Q: The target is a retropepsin-like domain-containing protein from a Riflebacteria bacterium, possibly just one domain of it: MRDELPTIRAAVRGPLGRVKLTRVVVDSGSSMTIMDSGFAASIDLTADRACGDSRIRGPTGPSLGYRIIAPTIGVLGRILADHEIRVHDLTEDMEIDGVIGMDVLGRGKLILDTPEHTVEFHWK

The starting design is an 86-residue minibinder: RLKVILSKNMTKKQALNIAIRLILYSEDGEAFLSKDGKLVIEIITKNGDKITITFDLKKKEYEIRIKDKDGTELKISPKPDVLVLD

Structure prediction before any mutation:
Amino acid sequence: MRDELPTIRAAVRGPLGRVKLTRVVVDSGSSMTIMDSGFAASIDLTADRACGDSRIRGPTGPSLGYRIIAPTIGVLGRILADHEIRVHDLTEDMEIDGVIGMDVLGRGKLILDTPEHTVEFHWK
Amino acid sequence: RLKVILSKNMTKKQALNIAIRLILYSEDGEAFLSKDGKLVIEIITKNGDKITITFDLKKKEYEIRIKDKDGTELKISPKPDVLVLD
């Protein structure tokens, strides 16, 4: 179990119809939803399909990635269509392949129960 | 529990939305287009059963195969139009 931020499950569909399950951290401190490059590649969300560049700060310098439209993201009890994500190399946690940020979380009320390690989310 | 309605006349978009719901509800799963253009949904339920749903979008057909946790294929007849997962 992670001690920092809650994780939830998401199912993501790529442009060629492949759908895979992944785990994401719920992070209201992130402005954007970010997916790991390995996971994104596994469902064809690759750089050649990108709509732009992306840059974030990493511990050893800037992390370079790309912005891309995910055709479908199933998360927090809803199916999001044509949702822009950022793709970066997110090393380390083999259970976590992404971060759900305020681009999604800002669409509702987030309730974190730290003693129970649970997430409630109520869409606006 | 999850209740999913299956139909011969599903569009690709409808079938993919069903894939999303089934995958999120199950222990594990994925969906993909096979080499012959069928949409394949593979899930593992919490009980360890493997369910494979194949939509033939050209022929407007679907099939369901279920293999229990011991590897035994379960015979399904007649083909259901509603799938219920606990």
């Amino acid at each position: 179990m992670r001690d920092e931020l809650p994780t939830i499950r998401a199912a993501v569909r790529g442009p060629l119809g492949r759908v895979k399950l992944t785990r994401v951290v719920v992070d209201s401190g992130s402005s954007m939803t970010i997916m790991d490059s390995g996971f994104a590649a596994s469902i064809d969300l690759t750089a050649d399909r990108a709509c732009g560049d992306s840059r974030i700060r990493g511990p050893t310098g800037p992390s370079l990635g790309y912005r891309i439209i995910a055709p479908t993201i199933g998360v927090l009890g809803r199916i999001l269509a044509d949702h822009e994500i950022r793709v970066h190399d997110l090393t380390e946690d083999m259970e976590i392949d992404g971060v759900i940020g305020m681009d999604v979380l800002g669409r509702g009320k987030l309730i974190l129960d730290t003693p129970e390690h649970t997430v409630e989310f109520h869409w606006k | 529990r999850l209740k999913v309605i299956l139909s011969k006349n599903m569009t690709k978009k409808q079938a993919l939305n069903i894939a999303i719901r089934l995958i999120l509800y199950s222990e594990d799963g994925e969906a993909f287009l096979s080499k012959d253009g069928k949409l394949v949904i593979e899930i593992i339920t919490k009980n360890g059963d493997k369910i494979t749903i194949t939509f033939d979008l050209k022929k407007k057909e679907y099939e369901i195969r279920i293999k229990d946790k011991d590897g035994t294929e379960l015979k399904i007849s007649p083909k259901p139009d509603v799938l219920v997962l606990d």

How does it sit?

A: Its first helix lies across the target's strands. Binder L16 meets target R13, and N17 meets target I79. Binder I20 touches target A11, T72 and I79; I23 touches target V19 and L21; and L24 covers target R9, A10, A11 and G74. Beyond the helix, the backbones of binder S26 and E27 hydrogen-bond to target R9, while A31, in the second strand, pairs backbones with target V19. All structures and binding outcomes here are computed, not measured.

Q: Trial 1 is I23Y, at the helix residue resting on target V19 and L21. Does this mutation improve the binder?

A: It appears not; predicted binding worsens greatly, and the variant has no reliable placement. Tyrosine's ring may be too bulky for this hydrophobic patch.

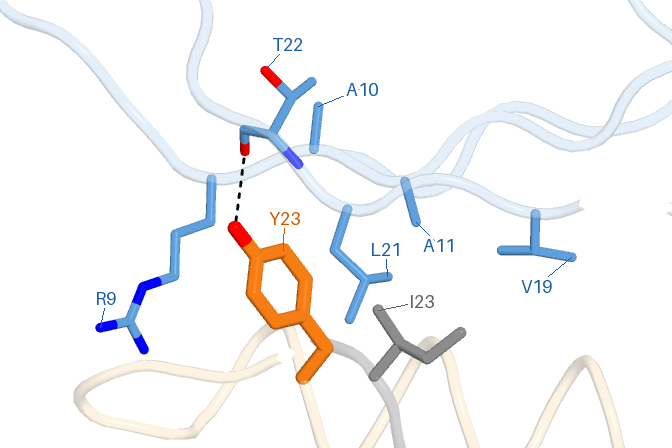
I23Y near target R9, A10, A11, V19, L21 and T22, with the old side chain gray, the new one orange and target residues blue. Here and below, any dashes link polar atoms that lie close in one sampled model; the text goes by what most predictions agree on, which may be fewer bonds.

Q: Trial 2 pairs N17Q with E30D. Binder N17 touches target I79, and E30 grazes target V19 and K20. Does this undermine the incumbent, the best design so far?

A: Yes, severely, in the prediction, and no clear binding arrangement emerges. Both mutations keep the chemistry but alter length, so reach may matter, though neither can be blamed alone.

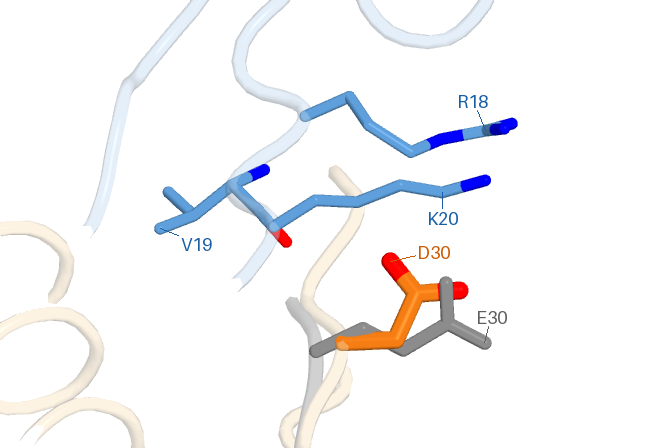
E30D beside target R18, V19 and K20.

Q: Trial 3 makes L24E and Y25H in the helix. L24 covers target R9, A10, A11 and G74, while Y25 has no lasting contact. Does the variant gain or lose affinity?

A: It gains predicted affinity and becomes the incumbent. E24 still touches target A10 and hydrogen-bonds to the backbone of target L76. Binder I23 adds target A11, and binder G29 pairs backbones with target L21. A carboxylate can accept a hydrogen bond from a loop backbone, which leucine cannot, so it plausibly anchors the helix. Y25H may contribute too, though H25 makes no steady contact.

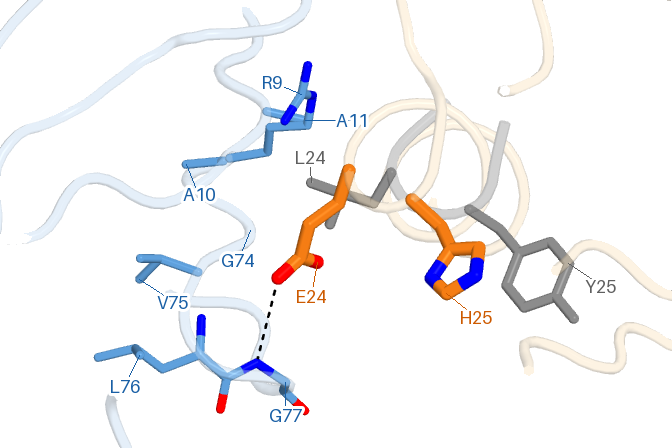
L24E and Y25H with target R9 to A11 and G74 to G77.

Q: Trial 4 combines N17Q, E24T and E30D. In the incumbent, N17 touches target I79, E24 engages target A10 and L76, and E30 forms a salt bridge with target R18 while touching target K20. What's the effect?

A: Negative. The predicted loss is large, and the binder's position becomes uncertain. Threonine is probably too short to reach the loop, but the other mutations already did badly without it.

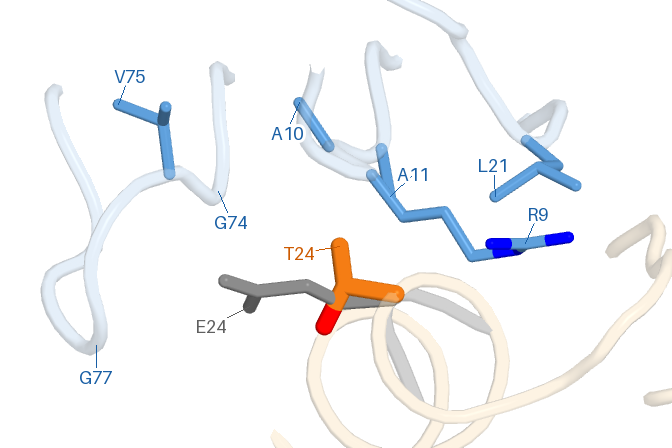
E24T overlaid on the earlier pose, near target A10, G74, V75 and G77.

Q: Trial 5 puts D28R and E30K in the second strand, where D28 forms a salt bridge with target R23 and E30 with target R18. Does binding go down?

A: Yes, predicted binding drops steeply, with no dependable complex. Both mutations put positive charge opposite arginines, likely turning attraction into repulsion.

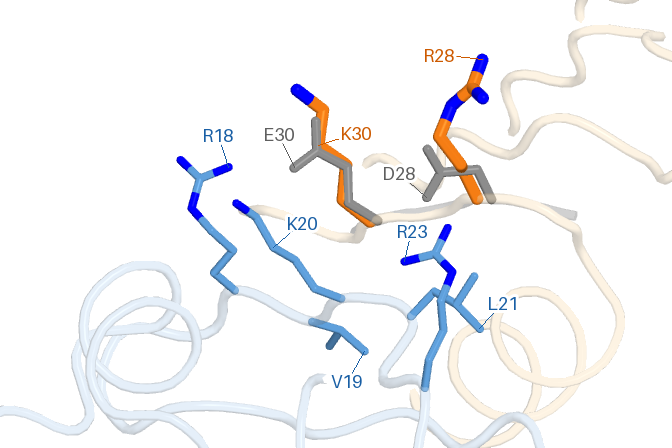
D28R and E30K overlaid on the earlier pose, near target R18, K20 and R23.

Q: Trial 6 tries I23Y on the present incumbent, whose I23 touches target A11, V19 and L21. By comparison, has binding improved?

A: No, modelled binding has declined sharply, and again the variant cannot be placed with confidence. The neighboring mutations apparently open no room for a ring.

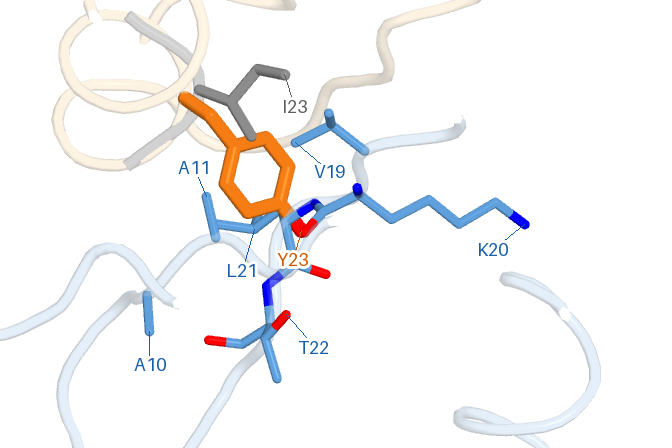
I23Y overlaid on the earlier pose, near target A11, V19 and L21.

Q: Trial 7 is I20A with E27G. I20 lies against target A11, V19, T72 and I79, and E27 forms a salt bridge with target R9. Is the binder improved?

A: It appears not; computed binding is far worse, without a settled pose. Alanine gives up hydrophobic surface, while glycine removes a charge and loosens the strand. Either could be responsible.

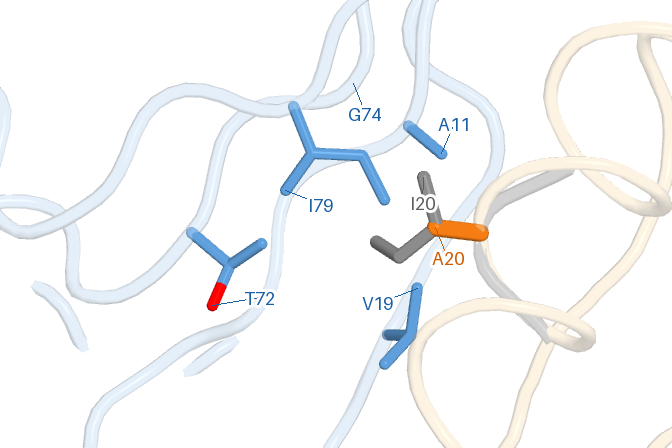
I20A overlaid on the earlier pose, near target A11, V19, T72 and I79.

Q: Trial 8 is E24D alone. E24 touches target A10 and bonds to the backbone of target L76. Does this undermine what the incumbent does well?

A: Yes, it is predicted to undermine it badly, leaving no trustworthy interface. Aspartate keeps the charge but is one carbon shorter, which suggests that the acid needs glutamate's length to reach the loop.

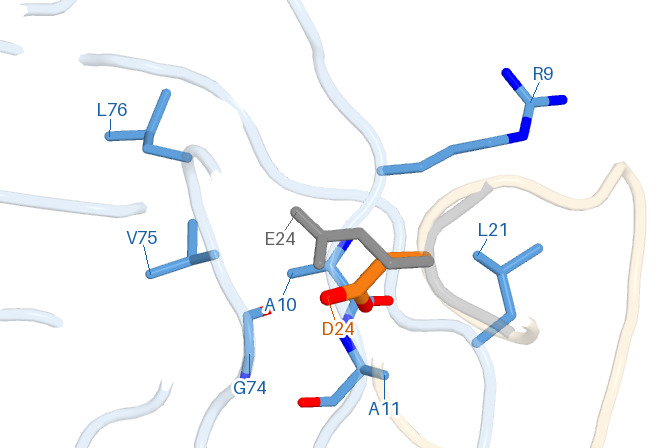
E24D overlaid on the earlier pose, near target A10, G74, V75 and L76.

Q: Trial 9 is I23R, at the isoleucine facing target A11, V19 and L21. Is affinity gained or lost?

A: Much predicted affinity is lost, and the binding mode is unresolved. A long, charged side chain probably suits this small nonpolar patch poorly, since burying a charge is costly.

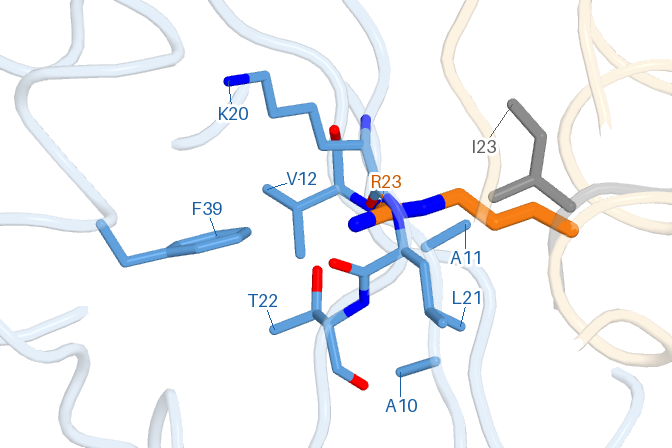
I23R overlaid on the earlier pose, near target A11, V12, L21 and F39.

Q: Trial 10 brings N17Q, E30A and A31M. N17 touches target I79, E30 engages target R18 and K20, and A31 rests on target V19 and pairs with its backbone. What's the effect?

A: Negative, and strongly so in the prediction, with no convincing fit. Alanine cannot keep the salt bridge, and methionine may crowd the paired strands. N17Q again comes with other mutations, so its own effect is unknown.

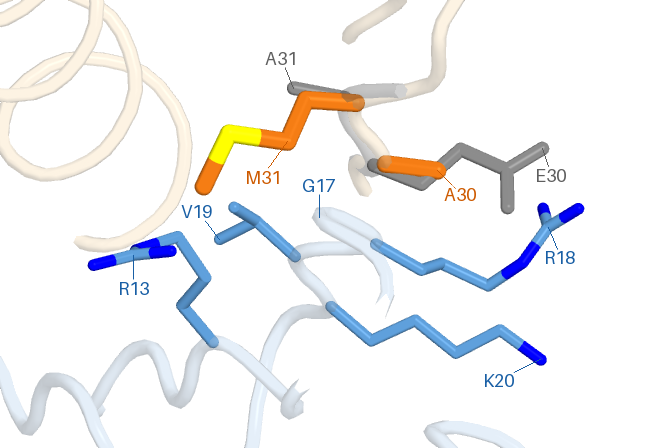
A31M and E30A overlaid on the earlier pose, near target R13, R18, V19 and K20.

Q: Trial 11 is I23M, again opposite target A11, V19 and L21. After this mutation, does binding go down?

A: Yes, it is expected to fall a long way, and no firm pose is found. Methionine is hydrophobic too, so that property seems insufficient. Isoleucine's compact, branched shape may be what fits.

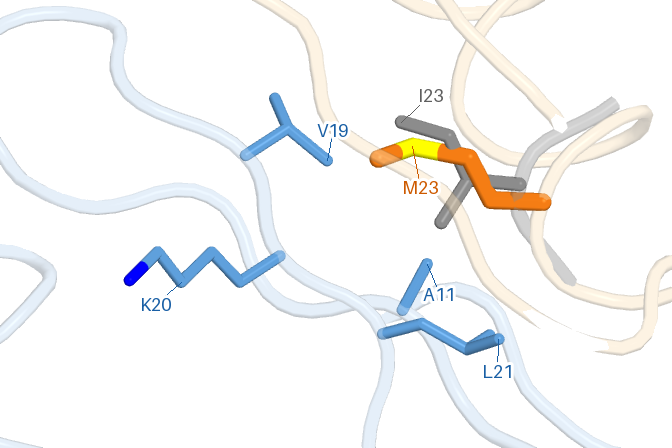
I23M beside target A11, V19, K20 and L21.

Q: Trial 12 makes E27R and D28G, at the acids paired with target R9 and R23 respectively. Compared with the incumbent, has binding improved?

A: No, predicted binding has declined heavily, and the contacts cannot be read reliably. Neither new residue can form the old salt bridge, and binder R27 may also repel target R9.

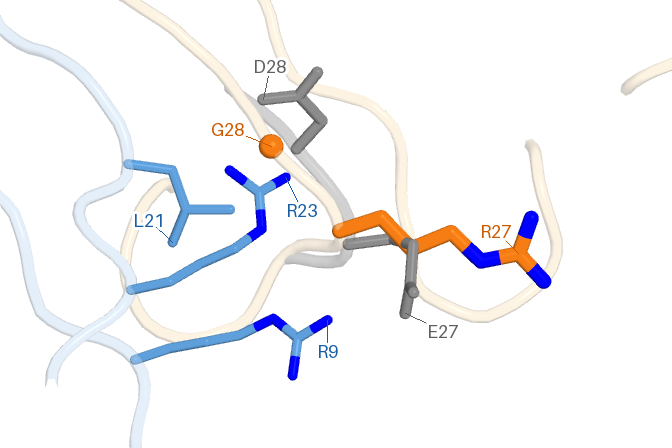
E27R and D28G overlaid on the earlier pose, near target R9, L21 and R23.

Q: Trial 13 is I20V, at the helix residue touching target A11, V19, T72 and I79. Is the binder improved by it?

A: It appears so, by a large predicted margin, and this becomes the incumbent. V20 keeps target V19, T72 and I79 but leaves target A11. Binder L16 gains target G17, binder R21 gains target I79, and E24 trades target A10 for G74. Binder E30 stops touching target K20. Valine keeps isoleucine's branching with one carbon fewer, which may let the helix settle more snugly along its length.

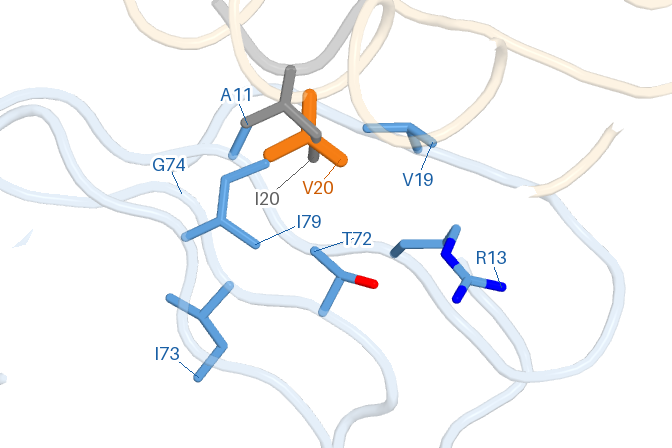
I20V among target A11, V19, T72, G74 and I79.

Q: Trial 14 combines L16D, S26A and A31V. Binder L16 touches target R13 and G17, the backbone of loop residue S26 bonds to target R9, and A31 pairs with target V19. Does this undermine the incumbent?

A: Yes, modelled binding suffers greatly, with no well-defined complex. Aspartate might be expected to suit target R13, but it sacrifices leucine's nonpolar contact, and valine may crowd the strand pairing. The individual effects cannot be separated.

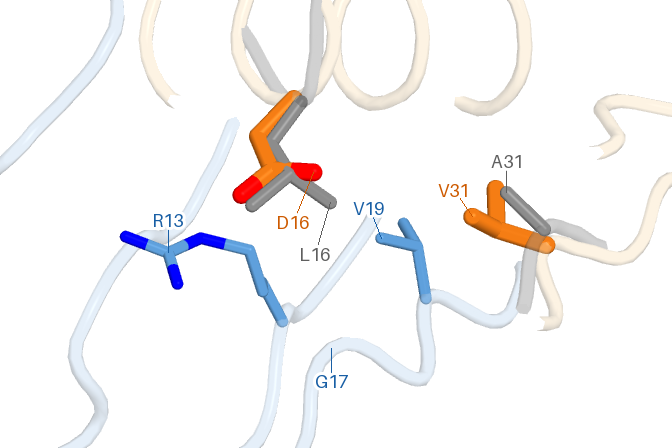
A31V and L16D overlaid on the earlier pose, near target R13, G17 and V19.

Q: Trial 15 is L16M alone, at that leucine against target R13 and G17. Does it gain or lose affinity?

A: Neither; predicted affinity is roughly conserved, so the incumbent keeps leucine. M16 touches the same target residues, suggesting that another sizeable nonpolar side chain can do this job.

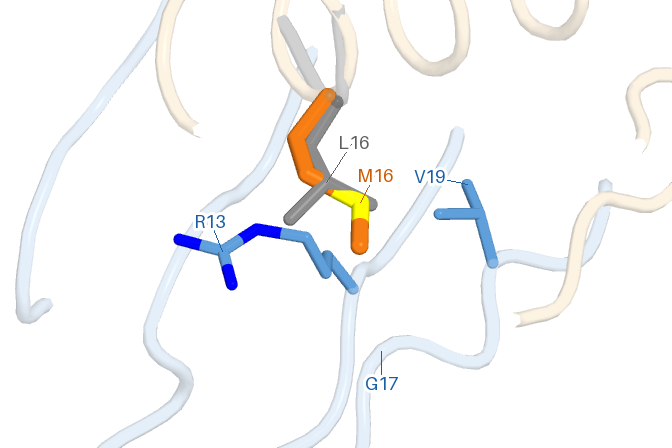
L16M beside target R13, G17 and V19.

Q: Trial 16 joins I23L and E27L. I23 sits on target A11, V19 and L21, and E27 has its salt bridge to target R9. What's the effect?

A: Negative. Computed binding is far poorer, and the placement is doubtful. Leucine branches differently from isoleucine and cannot replace glutamate's charge, so either mutation might account for it.

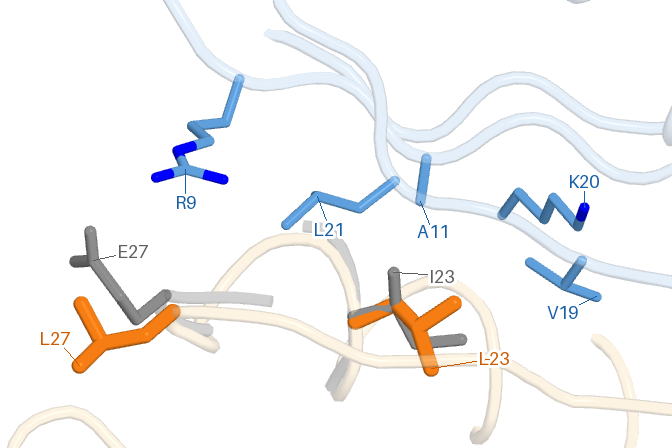
I23L and E27L with target R9, A11, V19 and L21.

Q: Trial 17 makes I5P, N17D and D81K. N17 touches target I79, while I5 in the first strand and D81 in a loop have no persistent target contact. Does binding go down?

A: No, predicted binding goes up instead, and all three mutations are kept. D17 still touches target I79, and neither P5 nor K81 engages the target steadily. The contacts do not explain the gain.

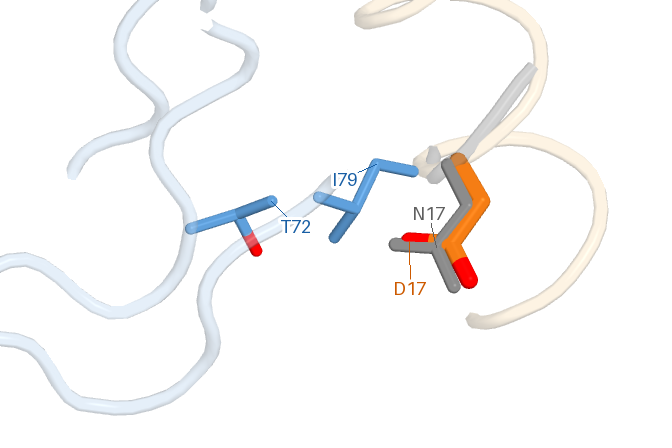
N17D beside target T72 and I79.

Q: Which design is best overall?

A: The one carrying I5P, N17D, I20V, L24E, Y25H and D81K: RLKVPLSKNMTKKQALDIAVRLIEHSEDGEAFLSKDGKLVIEIITKNGDKITITFDLKKKEYEIRIKDKDGTELKISPKPKVLVLD

It is predicted to bind far better than the starting design, and its interface is modelled with confidence.

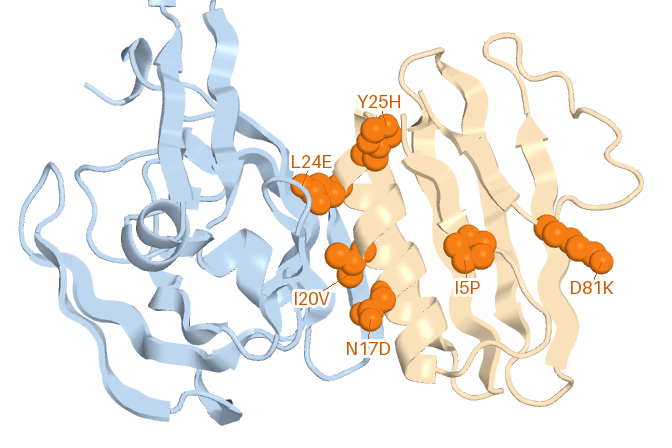
The whole final complex, with the target pale blue, the binder pale orange and side chains that differ from the start as orange spheres.

Q: So what does this target want from a binder?

A: The predictions favor a helix with closely fitted nonpolar side chains. That means valine at binder position 20 against target V19 and T72, isoleucine at 23 against target A11, V19 and L21, and leucine or methionine at 16 against target R13 and G17. Binder D17 and R21 lean on target I79. Position 24 does best with glutamate, which in the final model reaches the backbone of target L76 and G77.

Beside the helix, they favor an acidic strand, with small binder residues G29 and A31 pairing backbones with target L21 and V19, and E27 forming a salt bridge with target R9. The acids at binder 28 and 30 seem worth keeping, although their salt bridges are not among the final contacts.

They disfavor tyrosine, arginine or methionine at binder 23 and the shorter aspartate at 24. Removing or reversing the strand's negative charges, or enlarging A31, also looks risky, though that evidence comes only from combined mutations.